# Redesigning a minibinder against a Dibbivirus lysozyme inhibitor

The target was the lysozyme inhibitor from Dibbivirus.

Target sequence: MKSIIAMSLAGLIGLCATESHAEDAMRLRCHVKACINADTRYERCEDDNKQRALVTDFGNQFAVKYETPATTMSPVLNVRQDGSSMAHFINGEKRFVFWRRGDGMAYAIIRASQQTAFIFSNCEVIN

Starting minibinder: MSEEEEKLIYEIIEDILMEKDYEVIEEKIKRLRKLAKEKGSKELKGSAFLNNGIFNFMKKEENQ

Folding the sequences together gives this model.
């Protein structure tokens, strides 16, 4: 049965040598310090000391897993003069801002068109 | 929402994350709120709420 996976081999190769990223990535468990939602106001941040997010920092990118099985991956970040890193991701009319503090211990995902933002900090390395 | 309004929204976010002077950021948020009121725009009002929330939180992070 089963040879449907043959086409995904090219897709896997196109994933940019993910083996190096996964094995060398810094993994952090961070507090969710801000959840801002203009429609529902501060939902889910009432208990931010108990809520944790898993951040995987690949150096030039980071991924966050919070609340859902889905993982949000930043684009390649640009390092700024103050040492922080930032990138914009544009998908149609939607623009996302990804940010990492210079010490690698705070991260943000801002979905401005959806009027939501998440800020993760107080991180602990858990490799 | 106009392209100028959208540019202002993202400009505020970038100013906050790049730790520009608080007064600069506050003035821009005031401009965004004024535009929201003048147009009766729920969308701009929500964007001002988001920007102000991010700003207030980032100020707390700096002062710890």
């Amino acid at each position: 049965m089963k040879s449907i996976i043959a086409m995904s081999l090219a897709g896997l190769i196109g994933l940019c040598a993910t083996e190096s990223h996964a094995e060398d990535a810094m993994r952090l468990r961070c507090h969710v310090k801000a959840c801002i939602n203009a429609d529902t106001r501060y939902e889910r941040c009432e208990d931010d000391n108990k809520q944790r997010a898993l951040v995987t920092d690949f150096g030039n990118q980071f991924a966050v897993k919070y609340e859902t099985p889905a993982t949000t991956m930043s684009p390649v970040l640009n390092v700024r003069q103050d040492g922080s890193s930032m990138a914009h991701f544009i998908n149609g009319e939607k623009r996302f801002v990804f940010w990492r503090r210079g010490d690698g211990m705070a991260y943000a995902i801002i979905r401005a068109s959806q009027q939501t933002a998440f800020i993760f900090s107080n991180c602990e390395v858990i490799n | 929402m106009s392209e100028e309004e959208e540019k202002l929204i993202y400009e505020i976010i970038e100013d906050i994350l790049m730790e520009k002077d608080y007064e600069v950021i506050e003035e821009k948020i005031k401009r965004l709120r004024k535009l929201a009121k003048e147009k009766g725009s729920k969308e701009l009002k929500g964007s001002a709420f988001l920007n102000n929330g991010i700003f207030n939180f980032m100020k707390k992070e700096e002062n710890q």

All structures and binding effects were computed rather than measured, and may be mistaken.

## Step 1

The starting design, the first baseline, received Gly46Ser and Leu50His. In helix 3, Gly46 had grazed target Ala38 and Gln115, while Leu50 lay against target Ile36, Gln115 and Thr116. The pair was computed to be strongly unfavorable. No reliable pose emerged; crowding at 46 or added polarity at 50 may have been responsible.

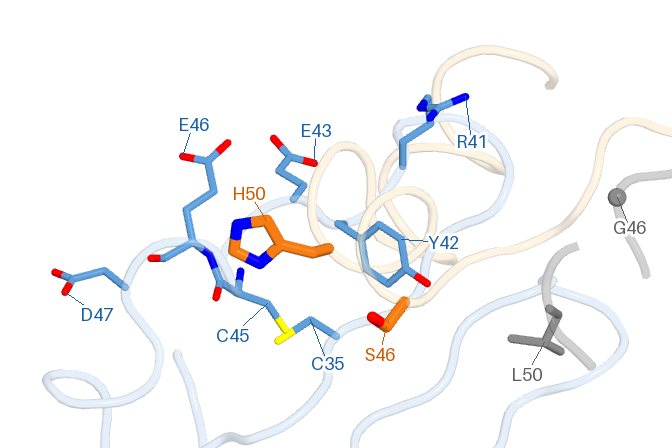
Leu50His and Gly46Ser overlaid on the baseline pose, with old side chains gray, new ones orange, and target residues including Cys35, Arg41 and Glu43 blue. The close-ups each come from a single predicted structure, whose polar contacts are dashed; the text goes by what most predictions agree on, which may be fewer bonds.

## Step 2

Glu14Phe, in helix 1, replaced a residue that hydrogen-bonded to target His88 and formed a salt bridge with target Arg95; Gly46Leu accompanied it. By the model, this variant was far less likely to bind. It could not be placed with confidence. Lost polar contacts were one possible cause, limited room at 46 another.

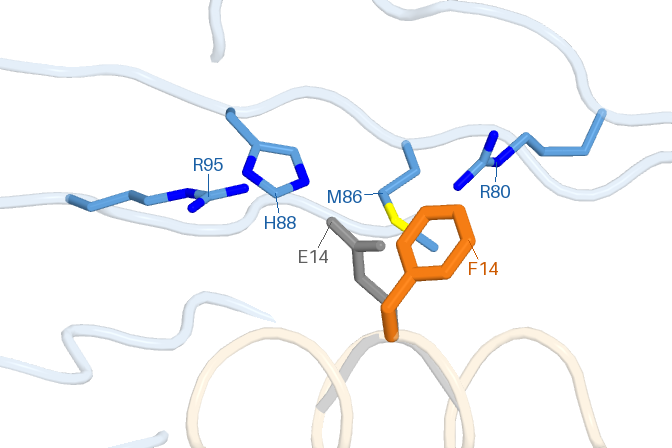
Glu14Phe overlaid on the baseline pose, with target Arg80, Met86, His88 and Arg95.

## Step 3

Tyr10Phe and Leu17Phe both altered helix 1. Tyr10 had touched target Arg95 and Ala112, and Leu17 target Met86, Trp99 and Ile110. The result was a better predicted binder and became the baseline.

Phe10 additionally reached target His88 and Val97, and Phe17 target Ala108. The salt bridge to target Arg95 passed from binder Glu14 to Glu6, and binder Glu61 lost its bridge to target Arg101. Fuller nonpolar coverage of the target's strands probably helped, though neither replacement was isolated.

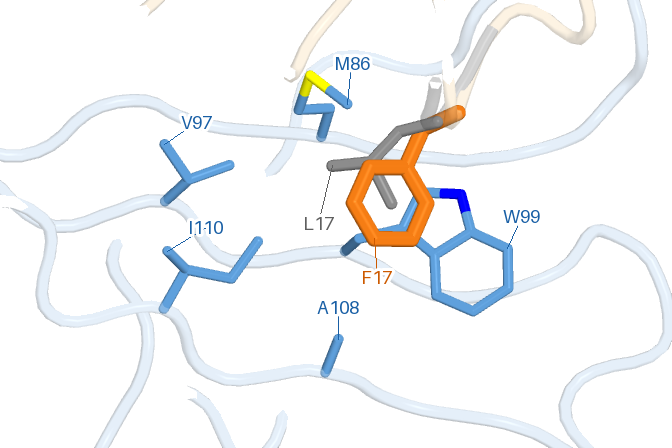
Leu17Phe with target Met86, Val97, Trp99, Ala108 and Ile110.

## Step 4

Glu6Asp, Met18Leu and Gly53Lys came together. Glu6 had paired with target Arg95, Met18 rested on target Arg80, and Gly53 skimmed target Ile36 and Glu43. The combination was far inferior by the score. Asp6 and Leu18 kept their partners and Lys53 bridged to target Glu43, while binder Phe49 lost target Ile36 and binder Leu50 lost target Ala117. These mixed changes did not explain so large a drop.

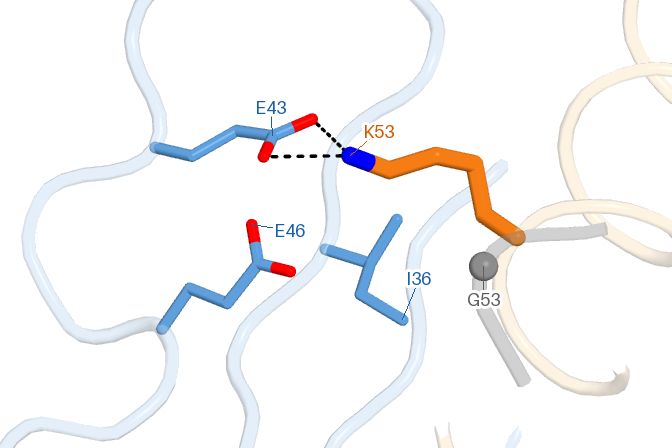
Gly53Lys with target Ile36, Glu43 and Glu46.

## Step 5

Met18Gln changed the neighbor of target Arg80, and Leu50Trp enlarged a residue seated among target Ile36, Gln115, Thr116 and Ala117. Together they were predicted to be very harmful. Trp50 hydrogen-bonded to the backbone of target Cys35 and Gln115, but the binder shifted, losing its Glu6 salt bridge and its Glu43 backbone bond to target Gln115. The bulky indole may have forced that movement.

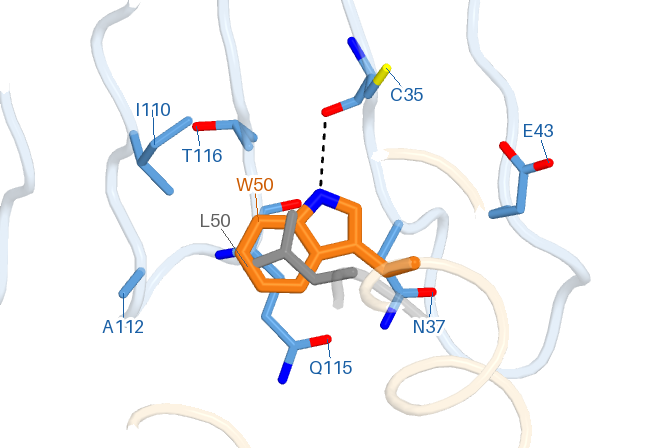
Leu50Trp with target Cys35, Asn37, Ile110, Gln115 and Thr116.

## Step 6

This step combined Glu26Lys, Glu43Met and Gly53Lys. Binder Glu26, in helix 2, had no lasting target contact, binder Glu43 bonded through its backbone to target Gln115, and Gly53 lay near target Ile36. A much poorer predicted binder resulted. Its placement was uncertain, leaving the move toward positive charge only a possible cause.

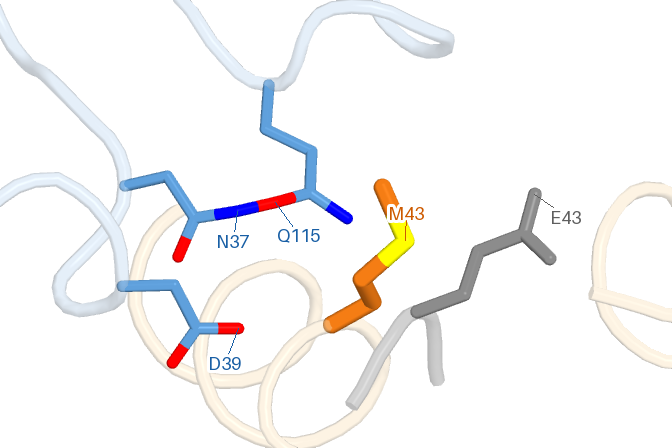
Binder Glu43Met with target Asn37, Asp39 and Gln115.

## Step 7

Glu6Gln neutralized the partner of target Arg95, while Phe17Val shortened the side chain covering target Met86, Trp99, Ala108 and Ile110. Binding became far less likely, by the model. No dependable pose was found. Glutamine could not form a salt bridge, and valine was probably too small to span that patch.

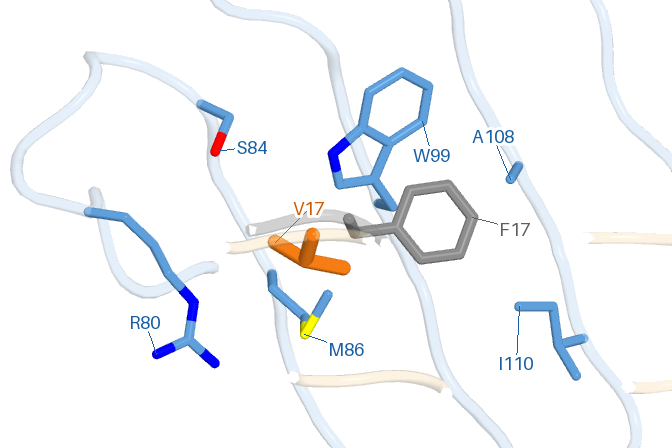
Phe17Val overlaid on the baseline pose, with target Met86, Trp99, Ala108 and Ile110.

## Step 8

Helix 3 received Glu43Lys, Phe49Ile and Phe57Met. Binder Glu43 had bonded to target Gln115, Phe49 met target Ile36, Ala38 and Arg41, and Phe57 met target Lys33, Ala34 and Ile119. The trio was computed to be highly unfavorable. Without a trustworthy pose, the charge reversal and the loss of two aromatic rings both remained plausible causes.

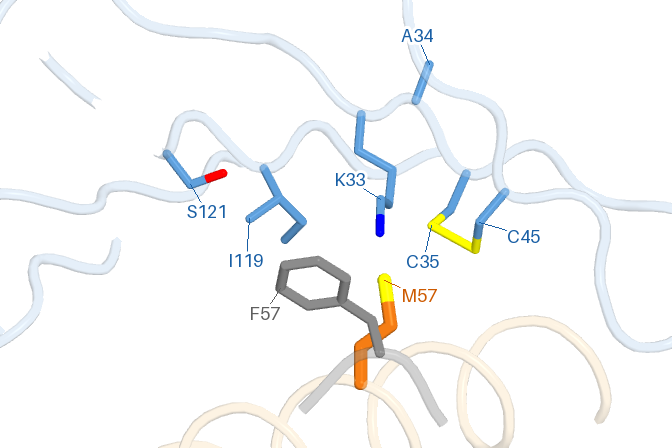
Phe57Met with target Lys33, Ala34 and Ile119.

## Step 9

Leu50Ile reshaped the residue between target Ile36 and Thr116, and Asn56His replaced a hydrogen-bond partner of target Glu43. By the score, the variant was markedly inferior. Its binding position was unresolved. Branching nearer the backbone may have fitted poorly at 50, or histidine may have broken the hydrogen bond.

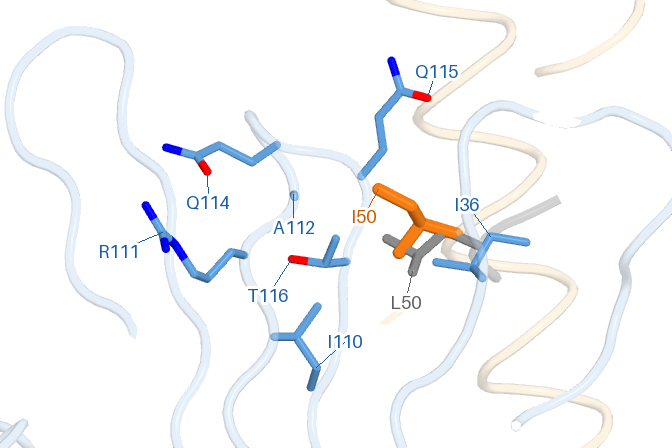
Leu50Ile with target Ile36, Ile110, Gln115 and Thr116.

## Step 10

Glu14Asp, Phe49Val and Glu61Asp each shortened a side chain. Glu14 had touched target Met86, Phe49 covered target Ile36, Ala38 and Arg41, and Glu61 grazed target Arg101 and Ser121. The set was predicted to be roughly harmless, and the baseline stayed.

Asp14 hydrogen-bonded to target His88 and Arg80, Asp61 bridged to target Arg101, and Val49 moved to target Asn37 and Glu43. Any gains were perhaps offset as binder Glu6 lost target Arg95 and binder Leu50 lost target Ile36.

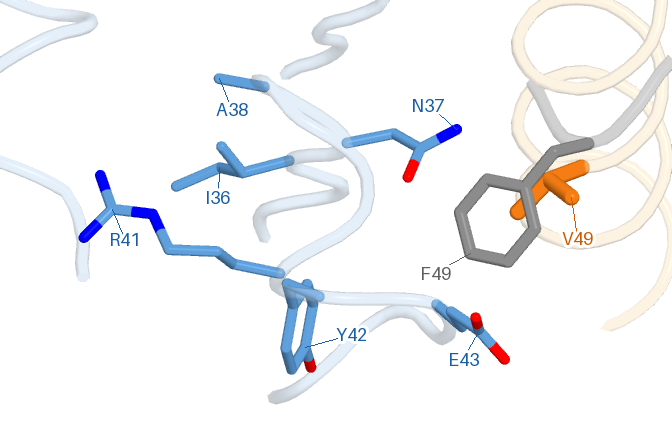
Phe49Val with target Ile36, Asn37, Ala38, Arg41 and Glu43.

## Step 11

Phe17Trp, Leu50His and Asn56His altered residues facing target Trp99, Ile36 and Glu43, respectively. They gave a far poorer predicted binder. No convincing complex formed. Both histidines had appeared in earlier unfavorable variants, so the larger ring at 17 could not be singled out.

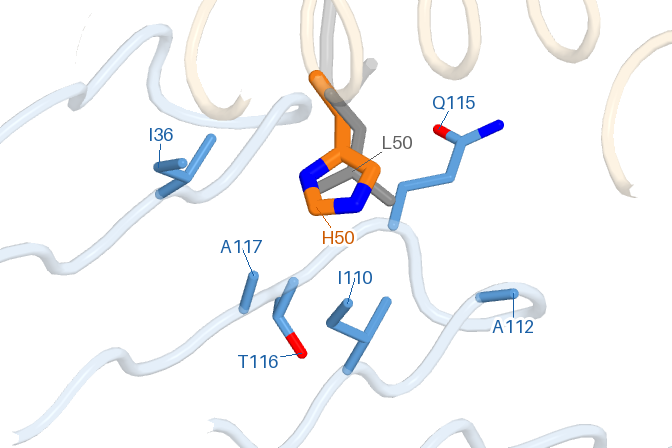
Leu50His overlaid on the baseline pose, with target Ile36, Ile110, Gln115 and Ala117.

## Step 12

Met18Leu, Phe49Arg and Gly53Lys were applied to the step 3 baseline. Met18 had touched target Arg80, Phe49 target Ile36, Ala38 and Arg41, and Gly53, faintly, target Ile36 and Glu43. This design was superior by the score and became the baseline.

Leu18 stayed on target Arg80, Arg49 hydrogen-bonded to the backbone of target Ala38, and Lys53 lay along target Ile36 while bonding to the backbone of target Asn37. Long hydrogen-bond donors apparently suited this stretch. Since Leu18 and Lys53 had also appeared in step 4, their value probably depended on the accompanying residues.

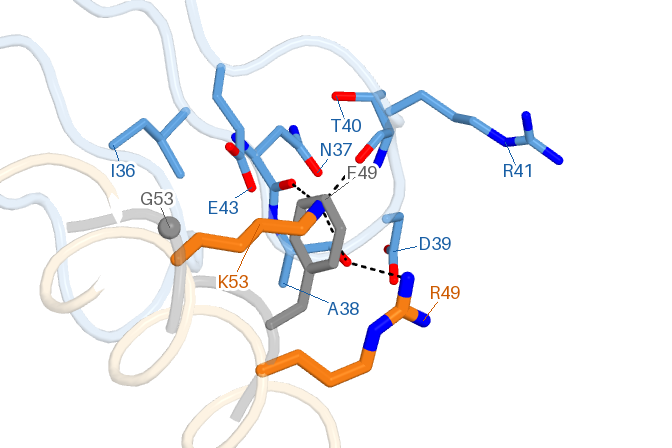
Phe49Arg and Gly53Lys with target Ile36, Asn37 and Ala38.

## Step 13

Lys34Glu changed a helix 2 residue without persistent target contact, and Arg49Asn replaced the donor to target Ala38. The pair was computed to be about neutral and was not kept. Asn49 still touched target Ala38 but made no hydrogen bond, suggesting that the bond contributed little.

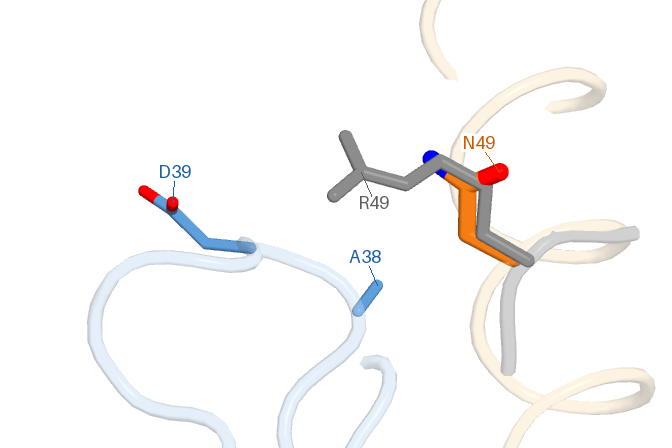
Arg49Asn with target Ala38 and Asp39.

## Step 14

Glu6Asp shortened the acid paired with target Arg95, and Ser47Ile enlarged a residue that had brushed target Gln115. The replacements were predicted to be helpful and were carried into the baseline.

Asp6 retained the salt bridge and reached target Ile90, as did binder Phe10, while Ile47 settled against target Ala112. The extra nonpolar contact plausibly outweighed losses that included binder Glu43's backbone bond to target Gln115, although neither replacement was tested alone.

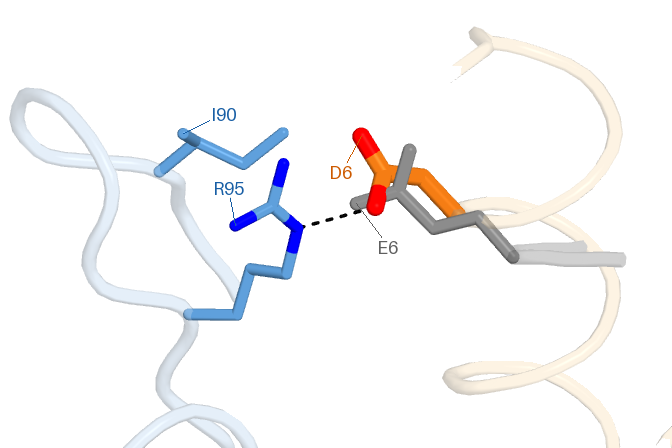
Glu6Asp with target Ile90 and Arg95.

## Step 15

Ile9Thr and Ile47Val both concerned target Ala112, which Ile9 had touched lightly and Ile47 firmly. The variant was less likely to bind, by the model, and was dropped. Both new residues only grazed that alanine, and binder Leu18 lost target Met86. Thinner hydrophobic packing was a likely cause.

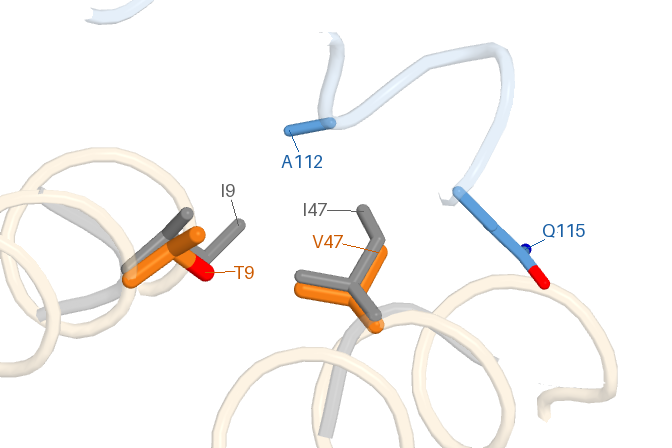
Ile47Val and Ile9Thr with target Ala112 and Gln115.

## Step 16

Arg49Asn again replaced the donor to target Ala38, now alongside Glu62Ala, at a position with no regular target partner. The design was about equal by the score, so the baseline stood. Asn49 scarcely reached target Ala38, again suggesting that arginine's hydrogen bond was dispensable.

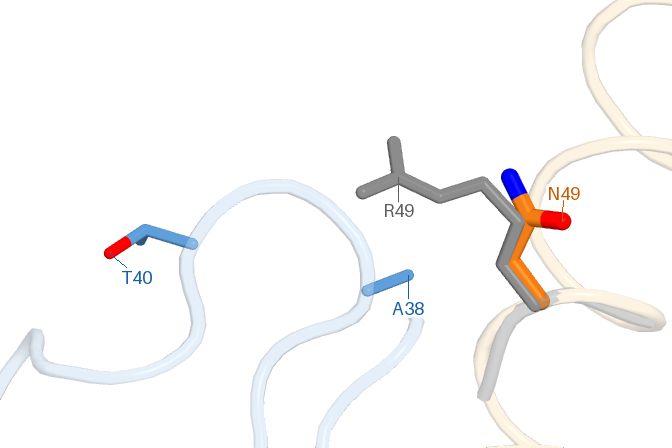
Arg49Asn with target Ala38 and Thr40.

## Final design

The step 14 design was the best, a far better predicted binder than the start, with a confidently modelled interface. It carried Glu6Asp, Tyr10Phe, Leu17Phe, Met18Leu, Ser47Ile, Phe49Arg and Gly53Lys.

Final sequence: MSEEEDKLIFEIIEDIFLEKDYEVIEEKIKRLRKLAKEKGSKELKGIARLNNKIFNFMKKEENQ

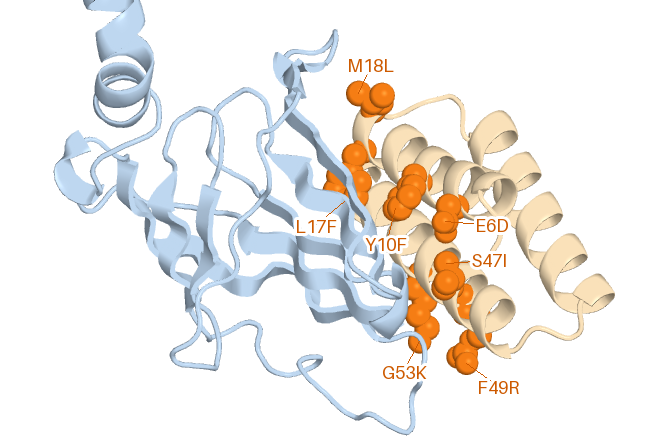
The final complex, with the target pale blue, the binder pale orange and side chains differing from the start as orange spheres.

## What the predictions favored

On helix 1, the predictions favored a hydrophobic face of Phe10, Ile13, Phe17 and Leu18 over target Met86, Ile90, Val97, Trp99 and Ile110. Acids bordered it, Asp6 pairing with target Arg95 and Glu14 with target Arg80.

On helix 3, they favored nonpolar Ile47 against target Ala112, with Leu50, Ile54 and Phe57 along the target strand from Gln115 to Ile119. Lys53 suited target Ile36 and Asn37 in some combinations only, while binder position 49 tolerated several kinds of side chain.

The changes to avoid, by these predictions, were replacing binder Gly46, Leu50, Glu43 or Asn56, shrinking Phe17 or Ile47, and removing the negative charge at 6 or 14. Each came with other replacements, so these cautions remained inferences.